Interviewer: The target is 7,8-dihydroneopterin aldolase from Pseudomonadota, possibly one domain of it, with this sequence: MDKIFIKGLRFDAILGVYEWERLSTQTIVLDLELMVDNRVAASKDAISDALDYAKAAEMAQRIAVEGKYQLVETLAEAIATRLAGEFQVPWMKIRVTKPDALANADGVGVEIVRDYR
The starting binder is a 67-residue minibinder: SKLERLEEEIIRLEIIIALLMEILEELKKNGGEANEAEIAALEAFLRHNMRKLARVERRDAEEAARQ

Here is the predicted structure of the unmutated complex.
Amino acid sequence: MDKIFIKGLRFDAILGVYEWERLSTQTIVLDLELMVDNRVAASKDAISDALDYAKAAEMAQRIAVEGKYQLVETLAEAIATRLAGEFQVPWMKIRVTKPDALANADGVGVEIVRDYR
Amino acid sequence: SKLERLEEEIIRLEIIIALLMEILEELKKNGGEANEAEIAALEAFLRHNMRKLARVERRDAEEAARQ
């Protein structure tokens, strides 16, 4: 199965349930895997036929920054729903990581898989 | 201006850090072991904001030197 991936998309956003977490942004890291059929784009060598991963990344980041979500699960679901609707992606995996949330861990978060086929 | 925006951000972060420190003291005083997870999370969040302040202070100093 062919996939486009965006690894380590890093930006600042408000994300968390504690009231003090909502006073300032924190680093968020997104990892996205989006199912595609690359054979059409490869056969023509044309970017117009490929999934626009730059636009997908920008949309995912905008959802996170504007949404100011409490739960990492809610953010992941919002990204999946919006990307599925905008890019006709039939399957995706999304990981949301808070790399600075625990002092003795490299990060905490959620990974979801959504199959719209 | 860019200097003014950086200096405003420094003031904002200093206020936030002071507030976070006050909240941390209150959690330790009123909660003890019941708040251990929240205290640990707040300590990590406080460190994150202190690092952010240091970065903004560095950018401010660099911009001031250009002018």
What is this target, and where on it does the binder sit?

Designer: It is an enzyme of folate biosynthesis. The site centers on the target's W20, with E21 and L23 also in helices, Q26 in a strand, and Y18, S24, T25 and the stretch D100 to A103 in loops. So there is a large aromatic surface with polar groups and one acid, D100, around it.

Interviewer: How does the starting binder meet that surface?

Designer: With two helices. From helix 1, I16 touches the target's S24, L19 touches L23 and I23 touches W20. On helix 2, E38, A41, L42 and F45 gather around W20, and E38 also hydrogen-bonds to it. Further along, H48, N49 and K52 hydrogen-bond around S24, T25 and D100, while R51 forms a salt bridge with D100.

Interviewer: How far can these statements be trusted?

Designer: The structures are computed, and so is every effect on binding, judged from how a structure prediction model rated the interface. Nothing here is measured, and whether any of these designs really binds is unknown.

Interviewer: Start with the double mutant F45→Y/R47→A, both changes on helix 2.

Designer: Predicted affinity falls, so the template stays as it is. F45 lies against the target's W20, E21 and S24. Y45 keeps W20 and E21 and hydrogen-bonds to S24, including its backbone. R47 only grazes A103, and A47 loses even that, while the binder's A44 gains contact with L102. The new hydrogen bonds don't make up the loss, perhaps because the added hydroxyl suits this greasy spot poorly, but the two changes can't be separated here.

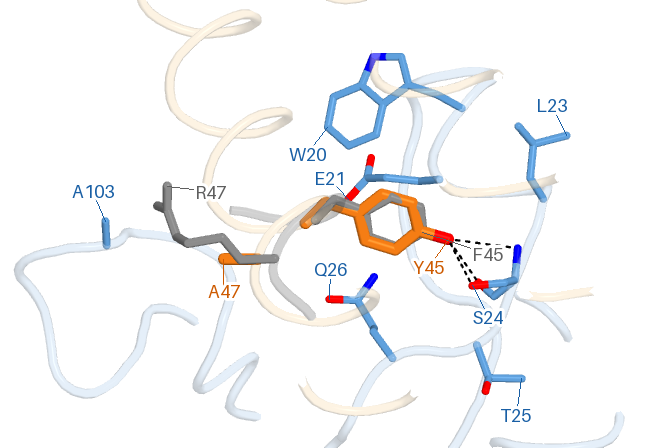
Close-up of F45→Y/R47→A near the target's W20, E21, S24 and A103, with the old side chains gray, the new ones orange and the target's residues blue. Only one of the repeated predictions is pictured each time, with dashes for its possible hydrogen bonds; some don't hold up in repeat predictions, and the text doesn't count them.

Interviewer: Next is E38→W, at the helix 2 position that touches Y18 and W20.

Designer: This one is predicted to impair binding badly, and the template is kept. E38 touches both aromatics and hydrogen-bonds to W20. With W38 the model settles on no reliable placement, so there are no new contacts to read. A likely reason is that tryptophan is much bulkier than glutamate and lacks its charge.

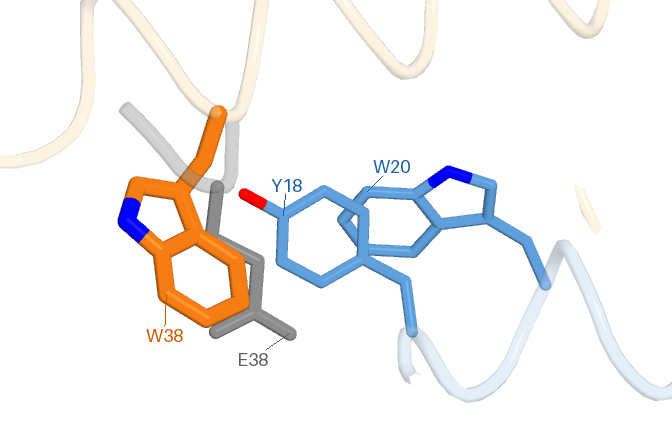
Close-up of E38→W beside the target's Y18 and W20.

Interviewer: What about E4→Q, near the start of helix 1?

Designer: No real change in predicted affinity, and the template stands. Neither E4 nor Q4 has a steady contact with the target, which probably explains the result. The binder's H48 does lose its hydrogen bond to the backbone of T25 in this model, without a visible penalty.

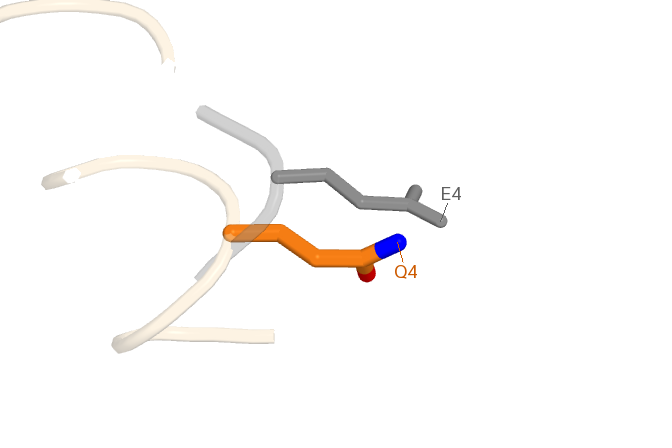
Close-up of E4→Q, with no target residue near enough to be drawn.

Interviewer: Then L42→V, in the middle of helix 2.

Designer: A large predicted loss, so L42 stays. Both side chains touch the target's W20, so the contact list alone doesn't show the damage. Valine is smaller than leucine, and it presumably covers less of the tryptophan.

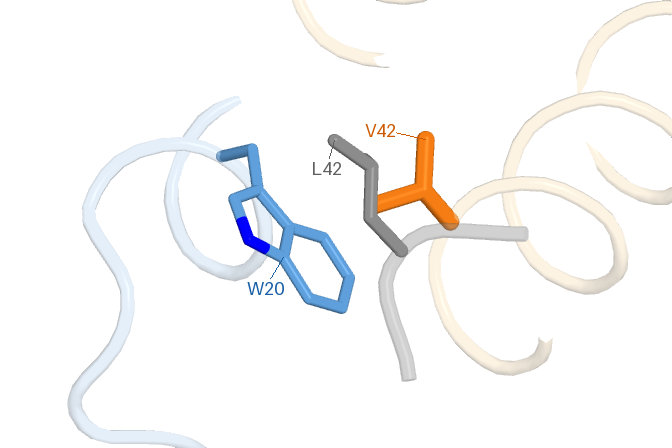
Close-up of L42→V against the target's W20.

Interviewer: R12→M puts a greasy side chain on helix 1, near the target's L23.

Designer: Predicted affinity holds level, and the template keeps R12. The arginine has only a marginal contact with L23, and M12 has no steady one. There was little to lose, which fits the flat result.

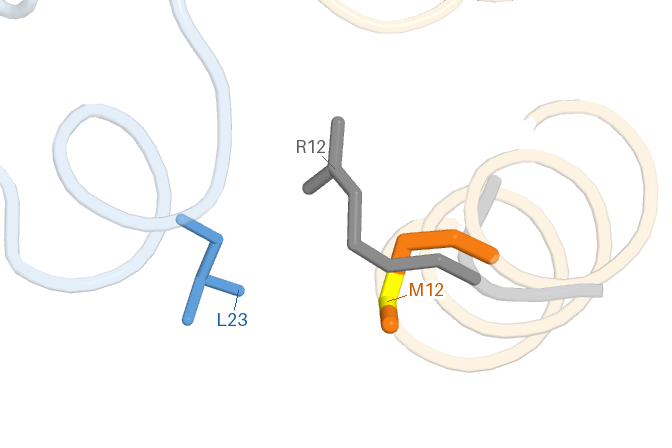
Close-up of R12→M near the target's L23.

Interviewer: Now a pair, one change on each helix: I16→V/H48→N.

Designer: Predicted affinity rises, and both changes are carried into the template. V16 has a looser hold than I16, just brushing the target's L23 and S24. H48 hydrogen-bonds to D100 and to the backbone of T25, and rests on Q26. N48 gives those up, sits against D100 and hydrogen-bonds to its backbone. Asparagine is a compact polar side chain, which may suit this spot, but the contacts don't account for the gain, and neither change can be credited alone.

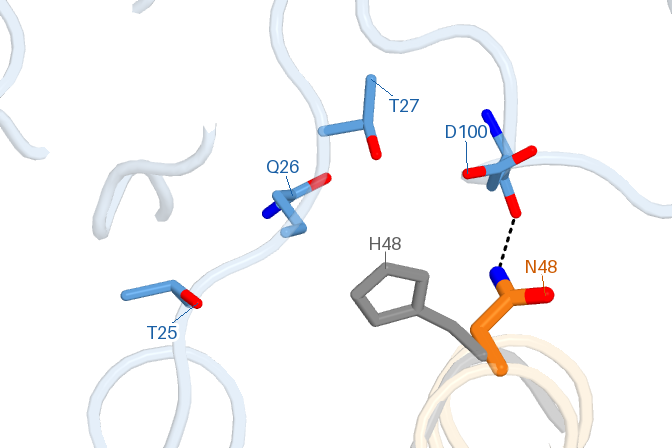
Close-up of H48→N, from the mutant I16→V/H48→N, near the target's T25, Q26, T27 and D100.

Interviewer: On that new template, A41→L enlarges a side chain on helix 2.

Designer: It is predicted to improve binding, and L41 joins the template. A41 touches only the target's W20, whereas L41 reaches both W20 and Y18. This is a single change, so the gain belongs to it. The larger hydrophobic side chain probably covers more of the aromatic surface.

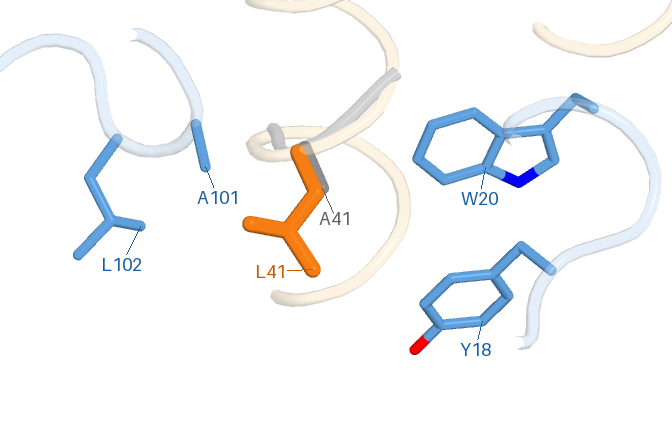
Close-up of A41→L by the target's Y18, W20, A101 and L102.

Interviewer: L42→I/F45→T alters two neighbors on the same face of helix 2.

Designer: Predicted affinity drops sharply, and the template is unchanged. L42 covers W20, and F45 covers W20, E21 and S24. The mutant has no dependable pose, so its contacts can't be compared. Threonine is smaller than phenylalanine and has no aromatic ring, a plausible cause, though the L42 change may contribute as well.

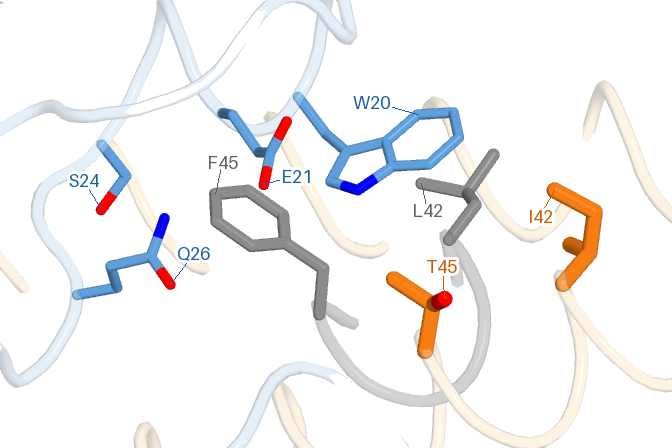
Close-up of L42→I/F45→T around the target's W20, E21, S24 and Q26.

Interviewer: N48→K/N49→F replaces two adjacent asparagines.

Designer: Another steep predicted loss, and both asparagines remain. In the template, N48 touches D100 and hydrogen-bonds to its backbone, while N49 hydrogen-bonds to S24. The mutant's placement is too uncertain to read. Phenylalanine's side chain can't replace the N49 hydrogen bond, which may matter, but the share of each change is unknown.

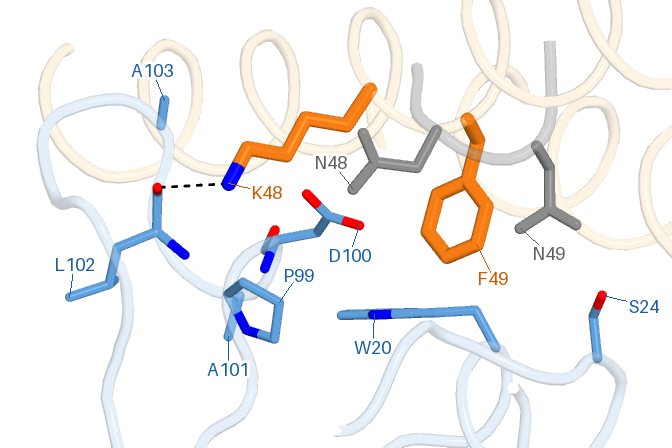
Close-up of N48→K/N49→F near the target's W20, S24 and the loop from P99 to A103.

Interviewer: On helix 1, R12→H/I23→V.

Designer: Predicted affinity barely moves, so the template stays. R12 brushes L23 and S24, and H12 brushes L23 alone. I23 and V23 both touch W20. Valine is only slightly smaller than isoleucine and just as hydrophobic, so position 23 probably still does its job.

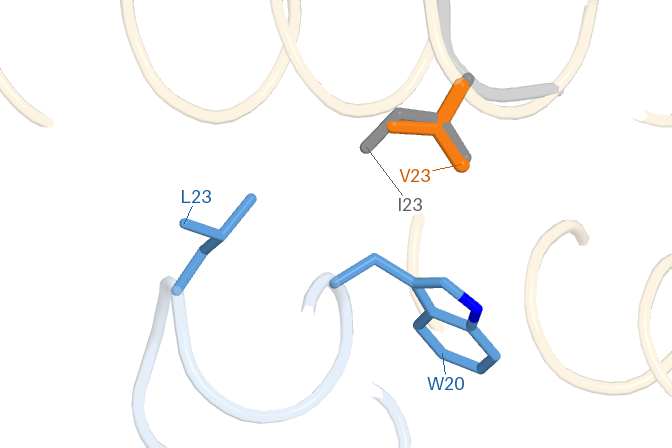
Close-up of I23→V, from the mutant R12→H/I23→V, near the target's W20 and L23.

Interviewer: M50→Q swaps a greasy side chain on helix 2 for a polar one.

Designer: It makes no appreciable difference to predicted binding, and M50 is retained. Neither side chain has a steady contact with the target, so the swap likely happens outside the interface.

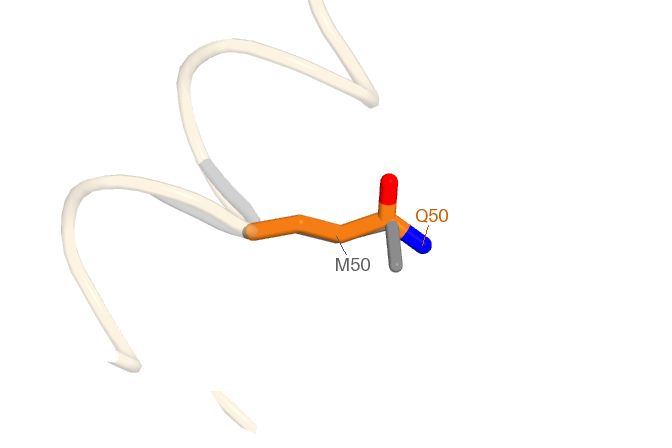
Close-up of M50→Q, with no target residue near enough to be drawn.

Interviewer: R47 was altered once before, alongside F45. Here it is alone, as R47→L.

Designer: Predicted affinity is essentially unchanged, and the template keeps R47. The arginine's faint contact with A103 disappears, at no visible cost. That makes F45→Y the likelier source of the loss in the first mutant, though alanine at 47 was never tried alone.

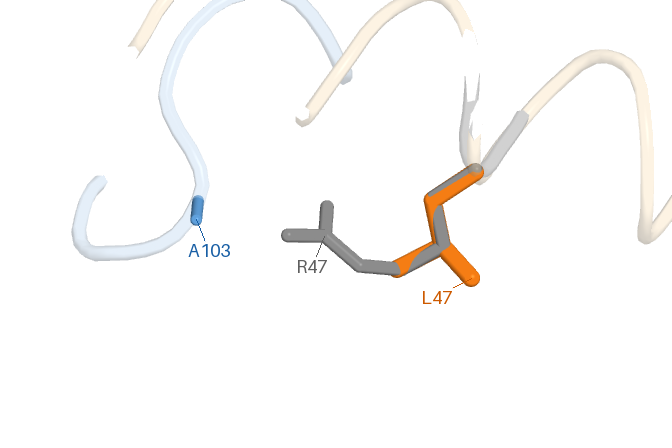
Close-up of R47→L near the target's A103.

Interviewer: L20→A trims a leucine on helix 1.

Designer: Predicted affinity falls, and L20 stays. L20 touches the target's W20, and A20 reaches nothing steadily. V16 settles more firmly on L23 and S24, but F45 loses E21, and K52 loses its hydrogen bond to the backbone of T25. The simplest reading is that alanine is too small to cover the tryptophan from here.

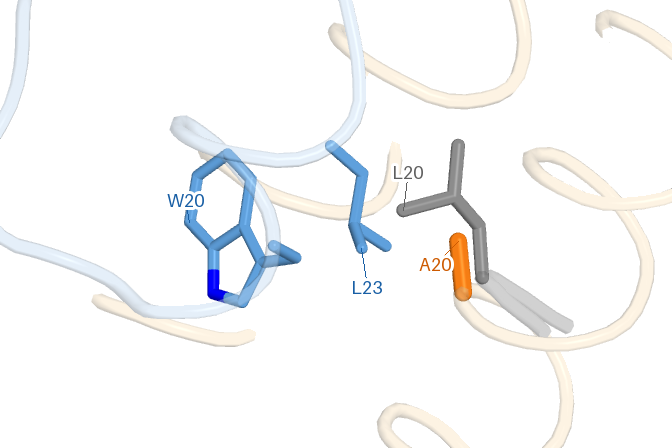
Close-up of L20→A near the target's W20 and L23.

Interviewer: L41→I/L42→K changes two side chains that both face W20.

Designer: The predicted loss is large, and both leucines are kept. L41 touches Y18 and W20, and L42 touches W20. No trustworthy pose emerges for the mutant. A charged lysine is probably a poor substitute for leucine against an aromatic surface, but L41→I could also play a part.

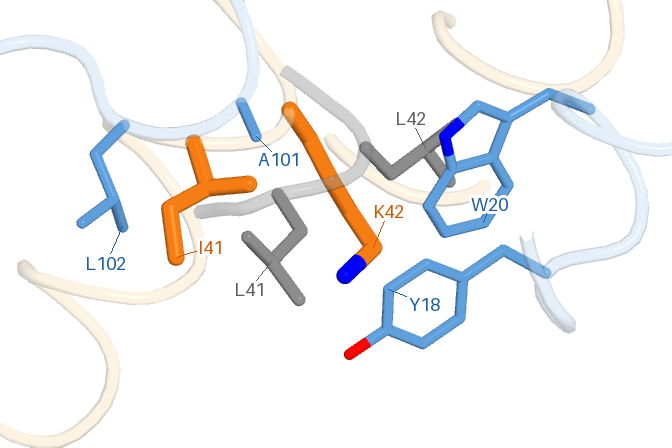
Close-up of L41→I/L42→K by the target's Y18, W20, A101 and L102.

Interviewer: E38→F/R47→V brings another aromatic to position 38.

Designer: This is predicted to impair binding severely, so the template holds. E38 has its contacts with Y18 and W20 and its hydrogen bond to W20, while R47 only grazes A103. The mutant's pose is again unreliable. Like tryptophan, phenylalanine is bulkier than glutamate and uncharged, which may be why it fares no better, although R47→V came with it.

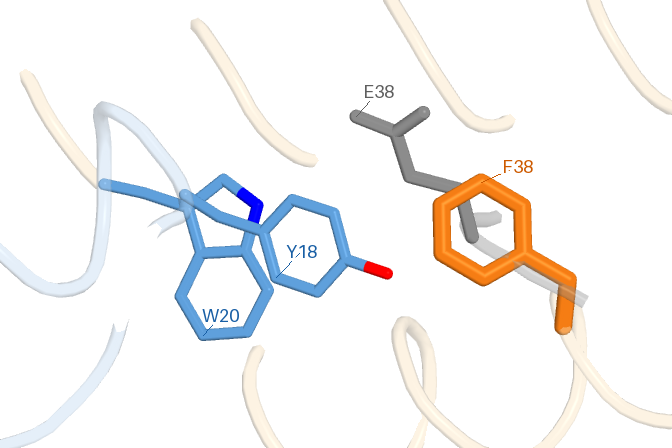
Close-up of E38→F, from the mutant E38→F/R47→V, beside the target's Y18 and W20.

Interviewer: R12→N shortens the arginine on helix 1.

Designer: Predicted affinity stays about where it was, and R12 remains. Its light touches on L23 and S24 vanish with N12. As with methionine and histidine, the position seems to contribute little.

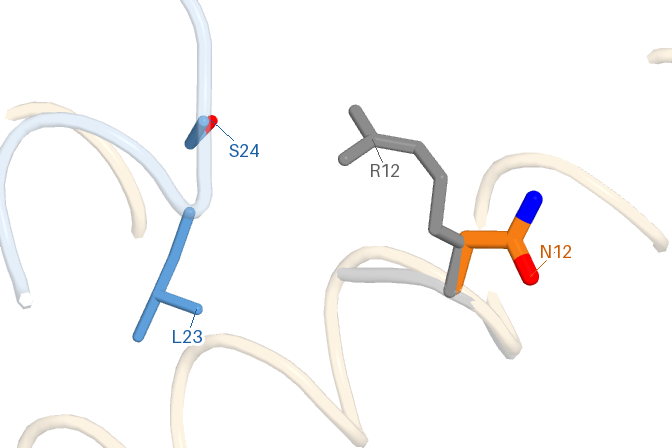
Close-up of R12→N near the target's L23 and S24.

Interviewer: And I23→V/L41→S?

Designer: A predicted loss, and neither change is adopted. V23 still touches W20, as I23 does. S41 keeps W20 but drops Y18. Serine is small and polar, so it likely covers the aromatics less well. I23→V made no difference alongside R12→H, which points to L41→S without proving it.

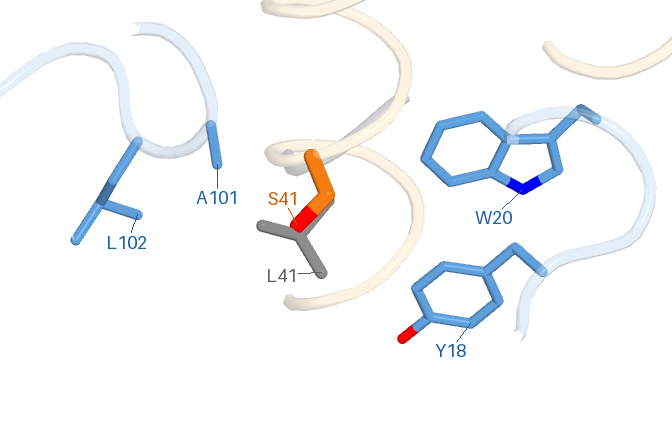
Close-up of L41→S, from the mutant I23→V/L41→S, near the target's Y18, W20, A101 and L102.

Interviewer: Which design stands at the end?

Designer: The template carrying I16→V, H48→N and A41→L, with a large predicted gain over the start. Its sequence is: SKLERLEEEIIRLEIVIALLMEILEELKKNGGEANEAEIALLEAFLRNNMRKLARVERRDAEEAARQ

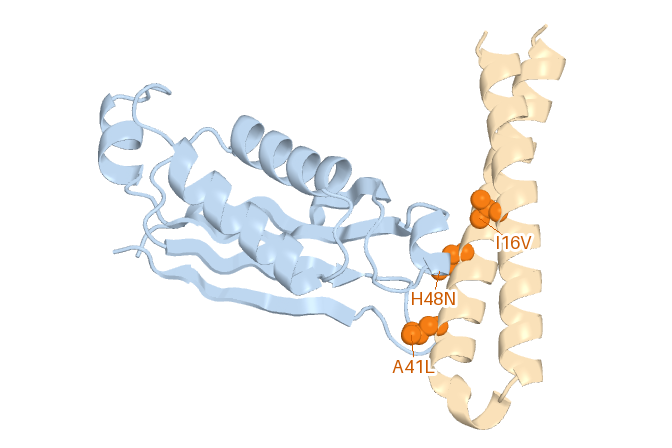
The whole final complex, with the target pale blue, the binder pale orange and the side chains that differ from the start shown as orange spheres.

Interviewer: So what does this target want from a binder?

Designer: Above all, the predictions favor covering the target's W20 with well-sized hydrophobic side chains. On helix 2, that means leucine at 41 and 42 and phenylalanine at 45. Valine at 42 is costly by itself, and the mutants with isoleucine or lysine there also do badly, though in company. On helix 1, leucine at 20 matters, while position 23 appears to accept isoleucine or valine.

Polar side chains belong around that core. Glutamate at 38 hydrogen-bonds to W20, and both bulky aromatics tried there go with large predicted losses. Asparagines at 48 and 49 serve D100 and S24, but they were only replaced together, so their separate worth is open. K52 hydrogen-bonds to T25 and was never varied.

Positions 4, 12 and 50 tolerate the changes tried, as 47 does with leucine, so they offer little leverage. What to avoid is shrinking the side chains over W20, putting charge among them, or trading E38 for a large aromatic.